Researcher: A proline sits in a loop beside a helical face of our target, a Rid family hydrolase from Streptomycetaceae, and a nanobody is modelled over both.

The target sequence is: MTDITRIDPAELHPTSGYAHITVVEAGRTAHLAGQCPLDADEKLVGAGDLDAQIDQVVANALTALAAIGIGPERVVRSVVYVVGDRSEVLAGAWHRLAASPLAPALTTASTLLGVAALGYTGQLVEIDLTAALPG

The starting nanobody is: QVQLQESGGGLVQPGGSLRLSCAASGRDFSNDFMSWFRQAPGKEREFVAVATSEGGLTFYADSVQGRFTVSRDDAKNTVYLQMNSLKPEDTAVYYCAILALDKREGARWYWGQGTQVTVSA

Predicted starting complex, target first:
Amino acid sequence: MTDITRIDPAELHPTSGYAHITVVEAGRTAHLAGQCPLDADEKLVGAGDLDAQIDQVVANALTALAAIGIGPERVVRSVVYVVGDRSEVLAGAWHRLAASPLAPALTTASTLLGVAALGYTGQLVEIDLTAALPG
Amino acid sequence: QVQLQESGGGLVQPGGSLRLSCAASGRDFSNDFMSWFRQAPGKEREFVAVATSEGGLTFYADSVQGRFTVSRDDAKNTVYLQMNSLKPEDTAVYYCAILALDKREGARWYWGQGTQVTVSA
């Protein structure tokens, strides 16, 4: 239980649920591919609908973590990509992710970015996760 | 029509236990993630626990790890939350939430109406 440590120095701004720093003891690390809003047949779910795409990304991320026997509480780094250039849209995406079962992954060192496009046609969101496997 | 109905909330003393149930209807939930969330007054709703399948992996928020157990009975379309060693900080409305996978419509959240849990002397 102490192999992952969250550190928020008092000299830095208060966070909105993420951690400034995540420190991980030596051990195995799982690097997940960016999770996209695709179904099992590689078809986009929720064309034009960011919220639906977020829900699919959550399902996919949890499925990937479960396949290696861990939950989102083992995530130590998250990067969230959202197509768009408006901070309100990015904040909405973050809030929906933080209100989902993937929420523990967003309590770690995290980055939230707006981007011009993602790799699949019509894709609006992607999450990139790194996790620490237990010893 | 998907419907979720929580039950089992109530008033309990610190250190006590409660078991919440959520009866689900309106679809086959066997491939869905069944979960619990909670919301204390004036705070944002927060994740509590998820069961990925019957007999499968379960995940918990740090604040409840070791005290709460989520389980599901897919034959009854029911998810349970066993809450032990309750603390005043656990006081909240507890919501059943199902992340349903639908091939035609993709992933979708369904939410119950909530059941109040109050931990107080």
């Amino acid at each position: 239980m102490t192999d992952i440590t969250r550190i928020d120095p008092a000299e830095l701004h208060p966070t909105s649920g993420y951690a400034h720093i995540t420190v991980v003891e030596a051990g195995r690390t799982a690097h997940l591919a960016g999770q996209c809003p695709l179904d099992a047949d590689e078809k986009l779910v929720g064309a034009g609908d960011l919220d639906a795409q977020i829900d699919q990304v959550v399902a996919n991320a949890l499925t990937a973590l479960a396949a290696i026997g861990i939950g989102p509480e083992r995530v130590v780094r998250s990067v969230v990509y959202v197509v768009g250039d408006r901070s309100e849209v990015l904040a909405g995406a973050w809030h929906r992710l933080a209100a989902s079962p993937l929420a523990p992954a967003l309590t770690t060192a995290s980055t939230l970015l707006g981007v011009a496009a993602l790799g699949y046609t019509g894709q609006l969101v992607e999450i990139d996760l790194t996790a620490a496997l237990p010893g | 029509q998907v419907q979720l109905q929580e039950s089992g909330g109530g008033l309990v003393q610190p250190g006590g236990s409660l078991r919440l149930s959520c009866a689900a209807s309106g679809r086959d939930f066997s491939n869905d993630f069944m979960s619990w969330f909670r919301q204390a007054p004036g705070k944002e709703r927060e994740f509590v626990a998820v069961a990925t399948s019957e007999g499968g992996l379960t995940f918990y928020a740090d604040s409840v790890q070791g005290r709460f157990t989520v389980s599901r009975d897919d034959a009854k379309n029911t998810v349970y939350l066993q809450m032990n060693s309750l603390k005043p900080e656990d006081t909240a409305v507890y919501y059943c939430a199902i992340l349903a996978l639908d091939k035609r419509e993709g992933a979708r959240w369904y939410w119950g109406q909530g059941t109040q849990v109050t931990v107080s002397a």

How do they meet?

Modeller: That proline, target P101, lies against binder F37, F47 and W109, numbering each chain sequentially. The nanobody's binding loops, CDR1 to CDR3, follow the target helix from D55 to A66 and the turn from G69 to P72. All structures and binding outcomes here are computational predictions, not experimental measurements.

Researcher: The first step changes the binder's CDR1 and CDR3: F33→I/L99→F/A107→I/R108→L. What happens?

Modeller: It ranks worse than the start. Originally, binder F33 rests on target L62, binder L99 on target A59, and binder A107 on target D55 and Q56, with a backbone hydrogen bond to Q56. Larger side chains at 99 and 107 may crowd the helix, but the variant cannot be placed reliably.

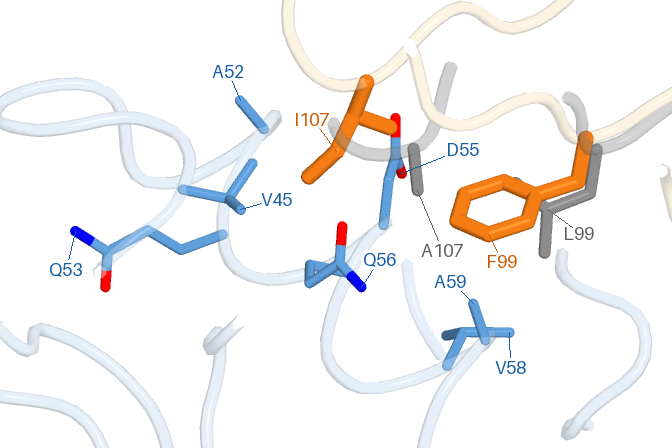
Binder A107→I/L99→F laid onto the earlier pose near target D55, Q56 and A59, with old side chains gray, new ones orange and target residues blue. Only one of the repeated predictions is pictured each time, with dashes for its possible hydrogen bonds; the description keeps to bonds found in a majority of the models.

Researcher: And F33→A/G106→Q/A107→V/W109→Y?

Modeller: Computed binding goes down. Alanine removes the ring that covers target L62, and tyrosine shrinks the one lying against target D55 and P101. Lost packing is a plausible cause, though the new contacts are uncertain.

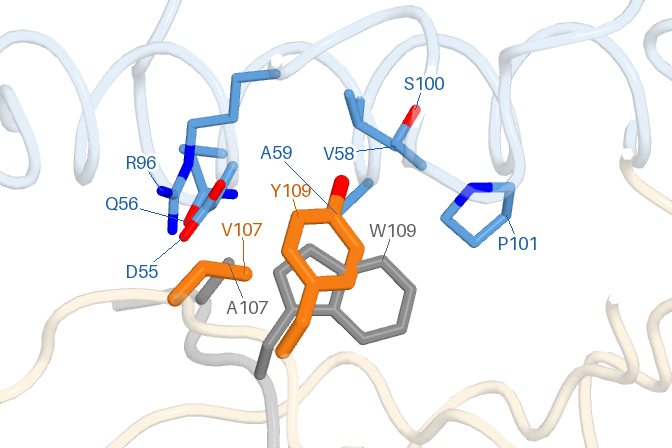
Binder A107→V/W109→Y beside target D55, Q56 and P101.

Researcher: What about S35→G/K103→Q/A107→T?

Modeller: It underperforms the start in silico. Binder S35 only grazes target P101, and binder K103 grazes target D39 and D41. Glutamine removes a positive charge near those acids, while threonine adds a branch beside target Q56. Without a dependable pose, the cause stays open.

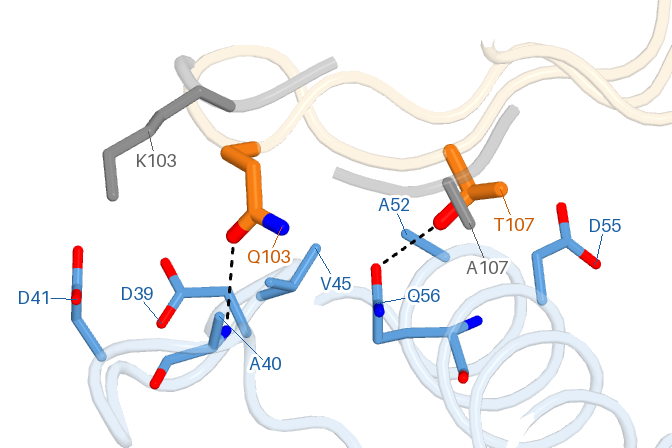
Binder A107→T/K103→Q with target D39, D41, D55 and Q56.

Researcher: How does T52→V/T58→R/R108→Y/W109→Y fare?

Modeller: It ranks lower. Of these binder residues, only W109 has steady contacts beforehand, with target D55 and P101. The variant has no clear placement, so contacts do not explain the drop.

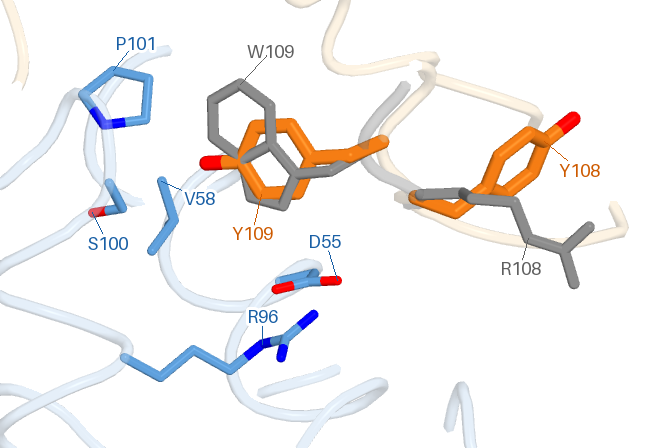
Binder W109→Y/R108→Y near target D55, R96 and P101.

Researcher: And the pair L57→H/W109→Y?

Modeller: That ranks worse, so the start remains the current lead. Binder L57, in CDR2, lies against target A66 and G69. Histidine is more polar, and it arrives alongside a smaller ring at 109, but where either settles is unresolved.

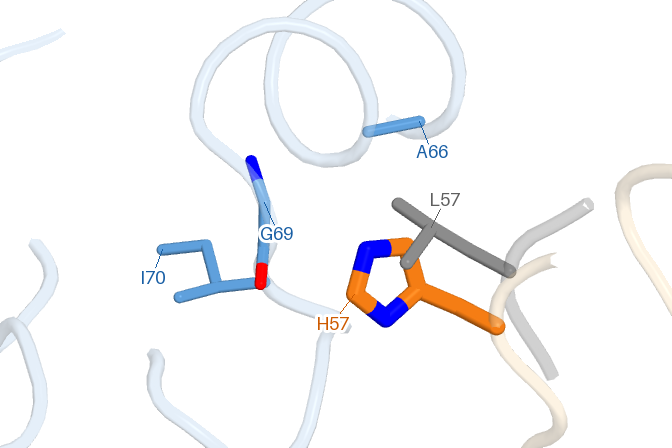
Binder L57→H beside target A66, G69 and I70.

Researcher: What does T52→V/L101→R/W109→Y do?

Modeller: It ranks far better and becomes the current lead. In CDR3, binder L101 only brushes target A59, whereas the longer, polar arginine hydrogen-bonds to target T63. Binder V52 gains a light touch on target A66, and Y109 keeps the tryptophan's packing on target D55 and P101. In the framework, E44 now packs against target H95, while F37 leaves target A99. The new hydrogen bond is an attractive explanation, since the other substitutions also occur in a losing step, but nothing isolates it.

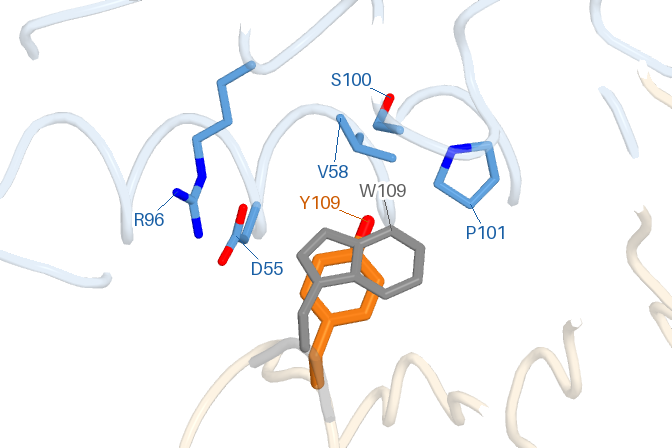
Binder W109→Y with target D55, V58 and P101.

Researcher: From that lead, what about F33→R/F59→W/L99→I/R101→S?

Modeller: Computed binding goes down sharply. Arginine puts a charge where binder F33 covers the nonpolar target A59 and L62, and serine is probably too short to reach target T63. Binder L99, on target A59, and binder F59, on target L62, G71, P72 and P101, also change shape. No trustworthy pose emerges to separate these effects.

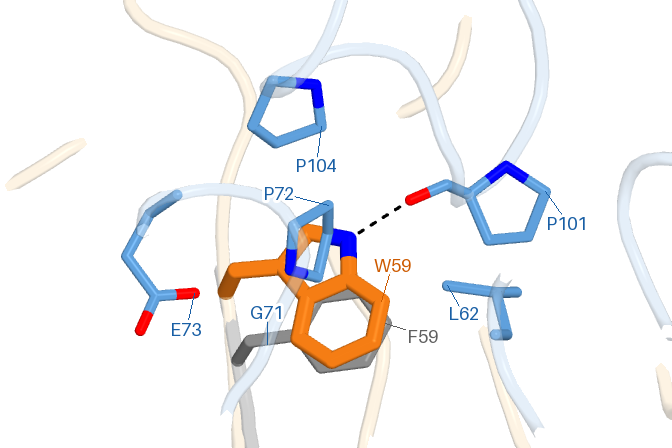
Binder F59→W among target L62, P72, P101 and P104.

Researcher: How about V50→G/L57→H/T58→A/R104→K?

Modeller: This ranks higher, and all four substitutions carry forward. Binder 57 trades leucine's packing on target A66, G69 and I70 for a histidine hydrogen bond to the G69 backbone, plausibly a good match for a turn with accessible backbone groups. Binder A58 skims target E73, while binder 50 and 104 make no steady contact before or after. Binder F37, F47 and L99 gain packing on target A99, A103 and V58 respectively, and binder F59 leaves target G71. Histidine also appears in the losing fifth step, so any benefit may depend on its surroundings.

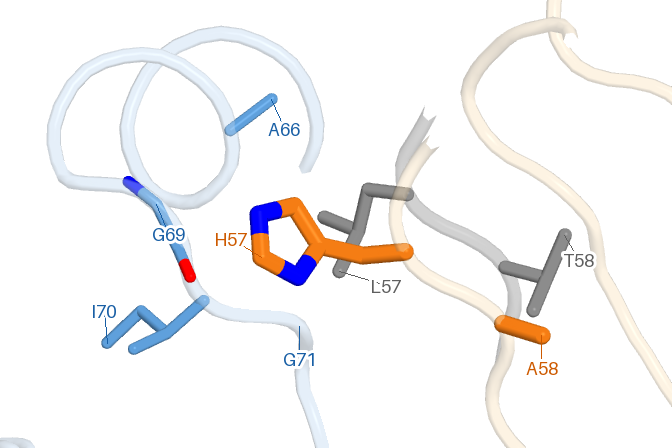
Binder L57→H/T58→A beside target A66, G69, I70 and G71.

Researcher: What comes of R101→P/R108→P/Y109→L, all in CDR3?

Modeller: It underperforms the current lead in silico. In the lead, binder R101 hydrogen-bonds to target N60, T63 and the A59 backbone. Proline cannot donate such bonds and merely grazes A59. Leucine at 109 only brushes the target D55 and P101 that tyrosine packs against. Binder 108 still makes no steady contact, but neighbouring A107 loses its backbone bond to target Q56, perhaps because the prolines reshape the loop.

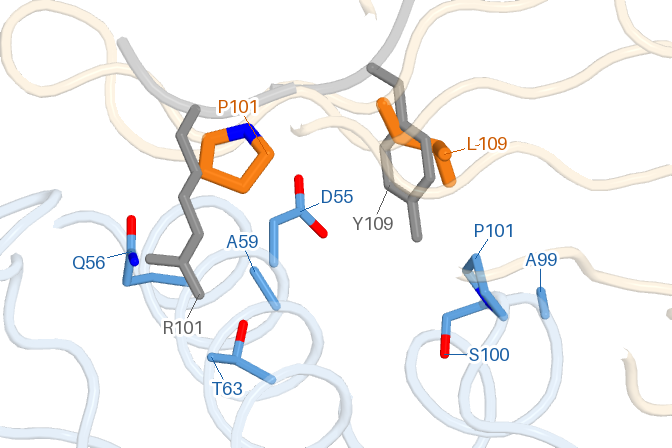
Binder R101→P/Y109→L with target D55, A59, T63 and P101.

Researcher: And H57→F/E105→Y?

Modeller: It ranks far lower. Phenylalanine lies against target G69 and I70 but cannot make histidine's hydrogen bond. Binder 105 hardly reaches target V45 in either form. That suggests the lost bond matters, although the substitutions are not separated.

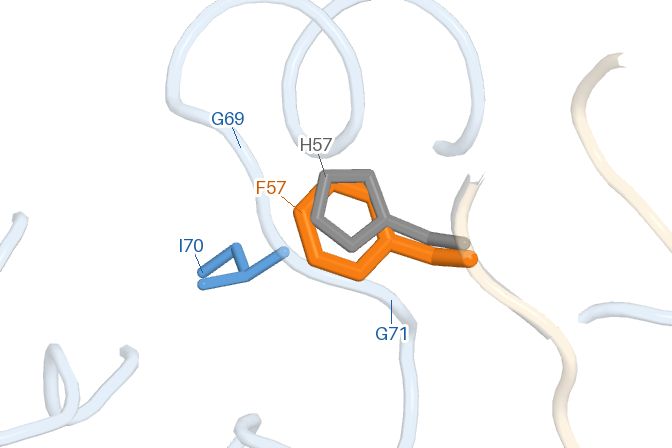
Binder H57→F beside target G69, I70 and G71.

Researcher: What about H57→F/E105→N/G106→F?

Modeller: Again computed binding goes far down. The hydrogen-bonding group facing target G69 disappears, and a bulky ring replaces a flexible glycine near target V45 and Q56. The pose is uncertain, but H57→F is common to both drops.

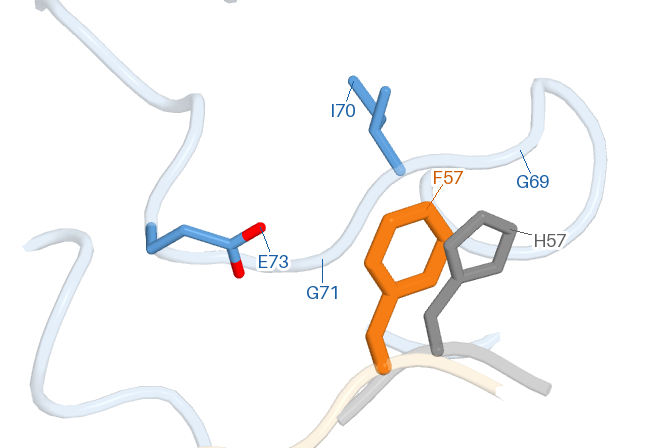
Binder H57→F near target G69, I70, G71 and E73.

Researcher: How does F33→L/S35→I/R101→Q/A107→T compare?

Modeller: It ranks worse, despite new contacts. Binder I35 packs against target P101, binder Q101 and T107 hydrogen-bond to target Q56, and binder K103 forms a salt bridge with target D41. However, the arginine's bonds are gone, and L33 lacks phenylalanine's reach to target T63. Binder F37 also loses its packing on target A99 and P101, as does E44 on target H95. The gains apparently fail to cover those losses.

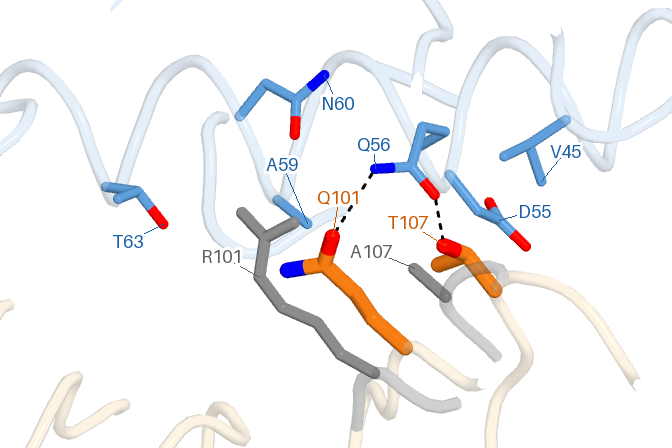
Binder R101→Q/A107→T with target Q56, A59, N60 and T63.

Researcher: And F33→L/L99→G/R101→Q/Y109→E?

Modeller: That underperforms heavily in silico, with no reliable placement. Glycine removes the side chain resting on target V58 and A59, binder 33 and 101 both get shorter, and glutamate replaces a ring beside the acidic target D55. Lost packing and charge repulsion could both contribute.

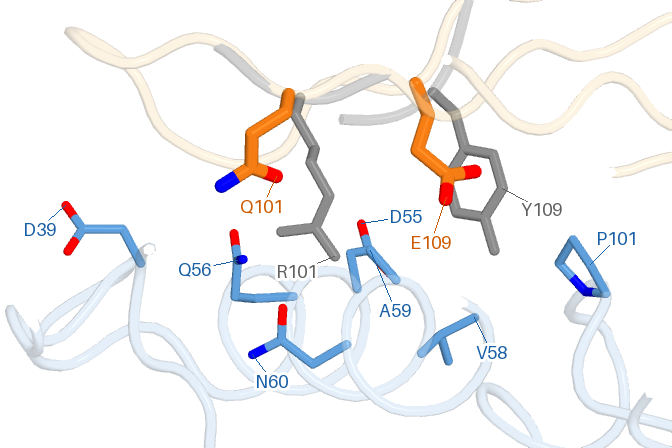
Binder R101→Q/Y109→E laid onto the earlier pose near target D55, A59, N60 and P101.

Researcher: What happens with S35→D/F59→L/A107→I?

Modeller: It ranks far worse. In the lead, binder F59 lies on target P72 and P101. Leucine offers less surface, aspartate may bury a charge by target P101, and isoleucine may crowd target Q56. These are inferences, as the new geometry is unresolved.

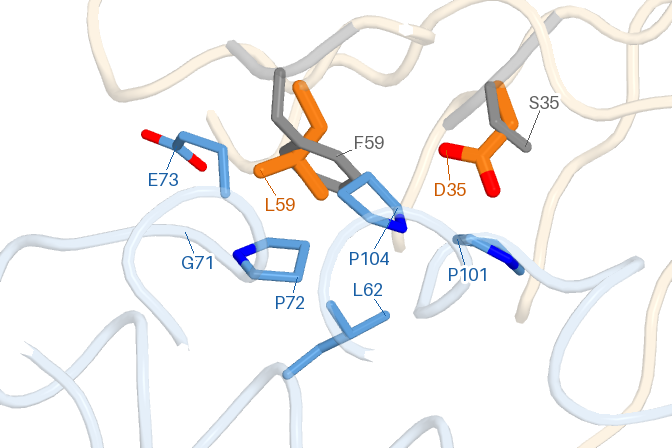
Binder F59→L/S35→D laid onto the earlier pose near target L62, P72 and P101.

Researcher: What about R101→W/Y109→K?

Modeller: Computed binding goes down steeply. Tryptophan is unlikely to reproduce arginine's bonds to target A59, N60 and T63. Lysine might suit the charge of target D55, but it has no flat ring for target P101. No clear pose distinguishes the two effects.

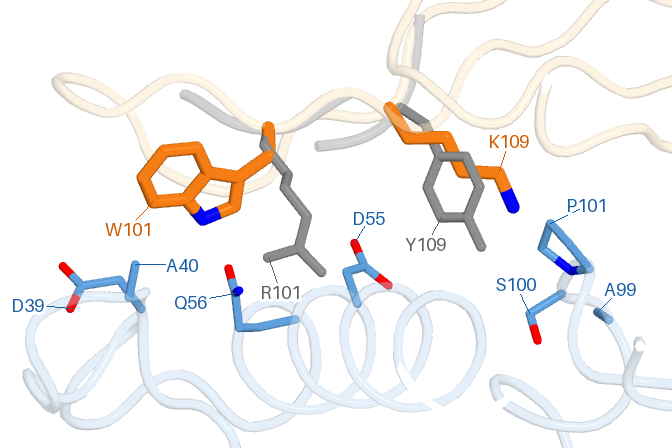
Binder R101→W/Y109→K laid onto the earlier pose near target D55, Q56 and P101.

Researcher: And H57→M/F59→L/G106→L/Y109→E?

Modeller: It ranks much lower. The binder gives up the histidine bonded to target G69 and the rings on target P72, P101 and D55, while adding bulk near target V45 and an acid near D55. Its new contacts cannot be assigned with confidence.

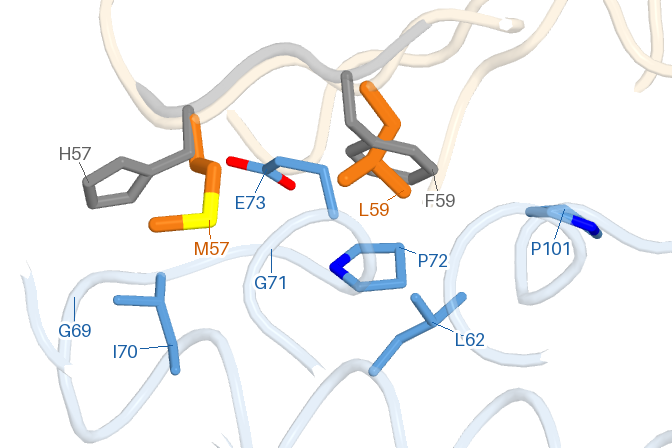
Binder F59→L/H57→M laid onto the earlier pose near target G69, P72 and P101.

Researcher: How does S35→N/F59→W fare?

Modeller: It outperforms the current lead in silico by a wide margin, and both substitutions are kept. Binder N35 packs against target P101, which serine only grazes. Binder W59 keeps target P72, extends to L62 and P104, and hydrogen-bonds to the P101 backbone; tryptophan offers a broader ring and an NH that phenylalanine lacks. Binder F47 gains target S100, although F37 leaves target A99 and binder R101 loses its bonds to target A59 and N60. Neither substitution earns sole credit, and F59→W also occurs in the far worse seventh step.

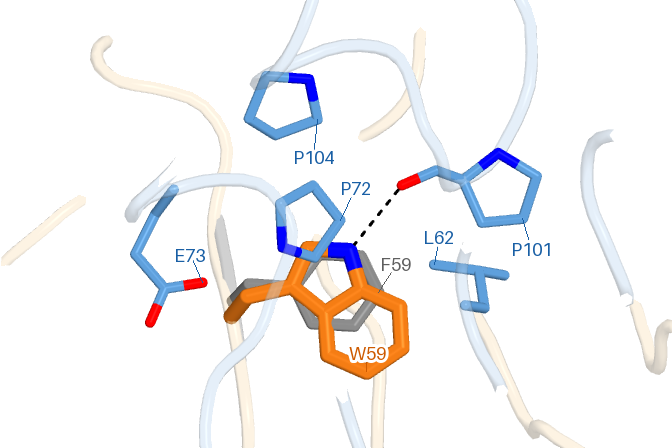
Binder F59→W among target L62, P72, P101 and P104.

Researcher: Which design is best overall?

Modeller: This one, which ranks far better than the start and has a confidently predicted interface. It carries S35→N/V50→G/T52→V/L57→H/T58→A/F59→W/L101→R/R104→K/W109→Y.

Its sequence is: QVQLQESGGGLVQPGGSLRLSCAASGRDFSNDFMNWFRQAPGKEREFVAGAVSEGGHAWYADSVQGRFTVSRDDAKNTVYLQMNSLKPEDTAVYYCAILARDKKEGARYYWGQGTQVTVSA

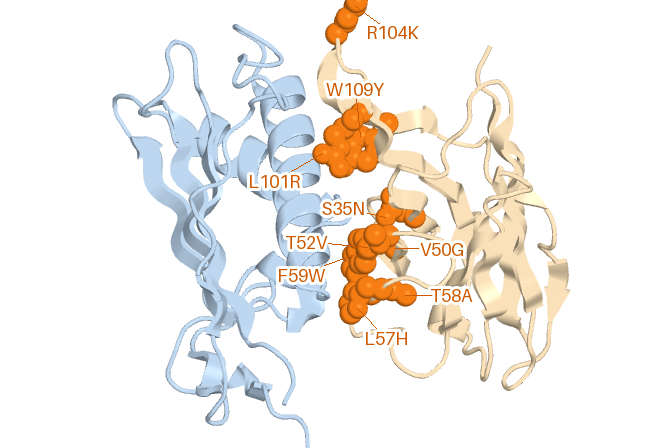
The final complex, with the target pale blue, the binder pale orange and side chains that differ from the start as orange spheres.

Researcher: So what does this target want from a binder?

Modeller: The predictions favor surrounding target P101 with aromatic rings, from binder F37, F47, W59 and Y109, together with a neutral asparagine at 35. Along the helix, they favor nonpolar side chains: binder F33 on target L62, V52 on target A66, and L99 on target V58 and A59.

Around that packing, they favor hydrogen bonds. Binder R101 reaches target T63, and the small A107 bonds through its backbone to target Q56. Binder H57 now bonds to target E73 and the G71 backbone rather than G69, suggesting that its polar ring has a choice of partners in that turn.

They disfavor designs that enlarge binder 107, replace F33, L99 or R101, shrink 59 to leucine, make H57 nonpolar, or put a charge at 35 or 109. Those substitutions always come in combinations, so each warning is a trend in the predictions rather than an isolated effect.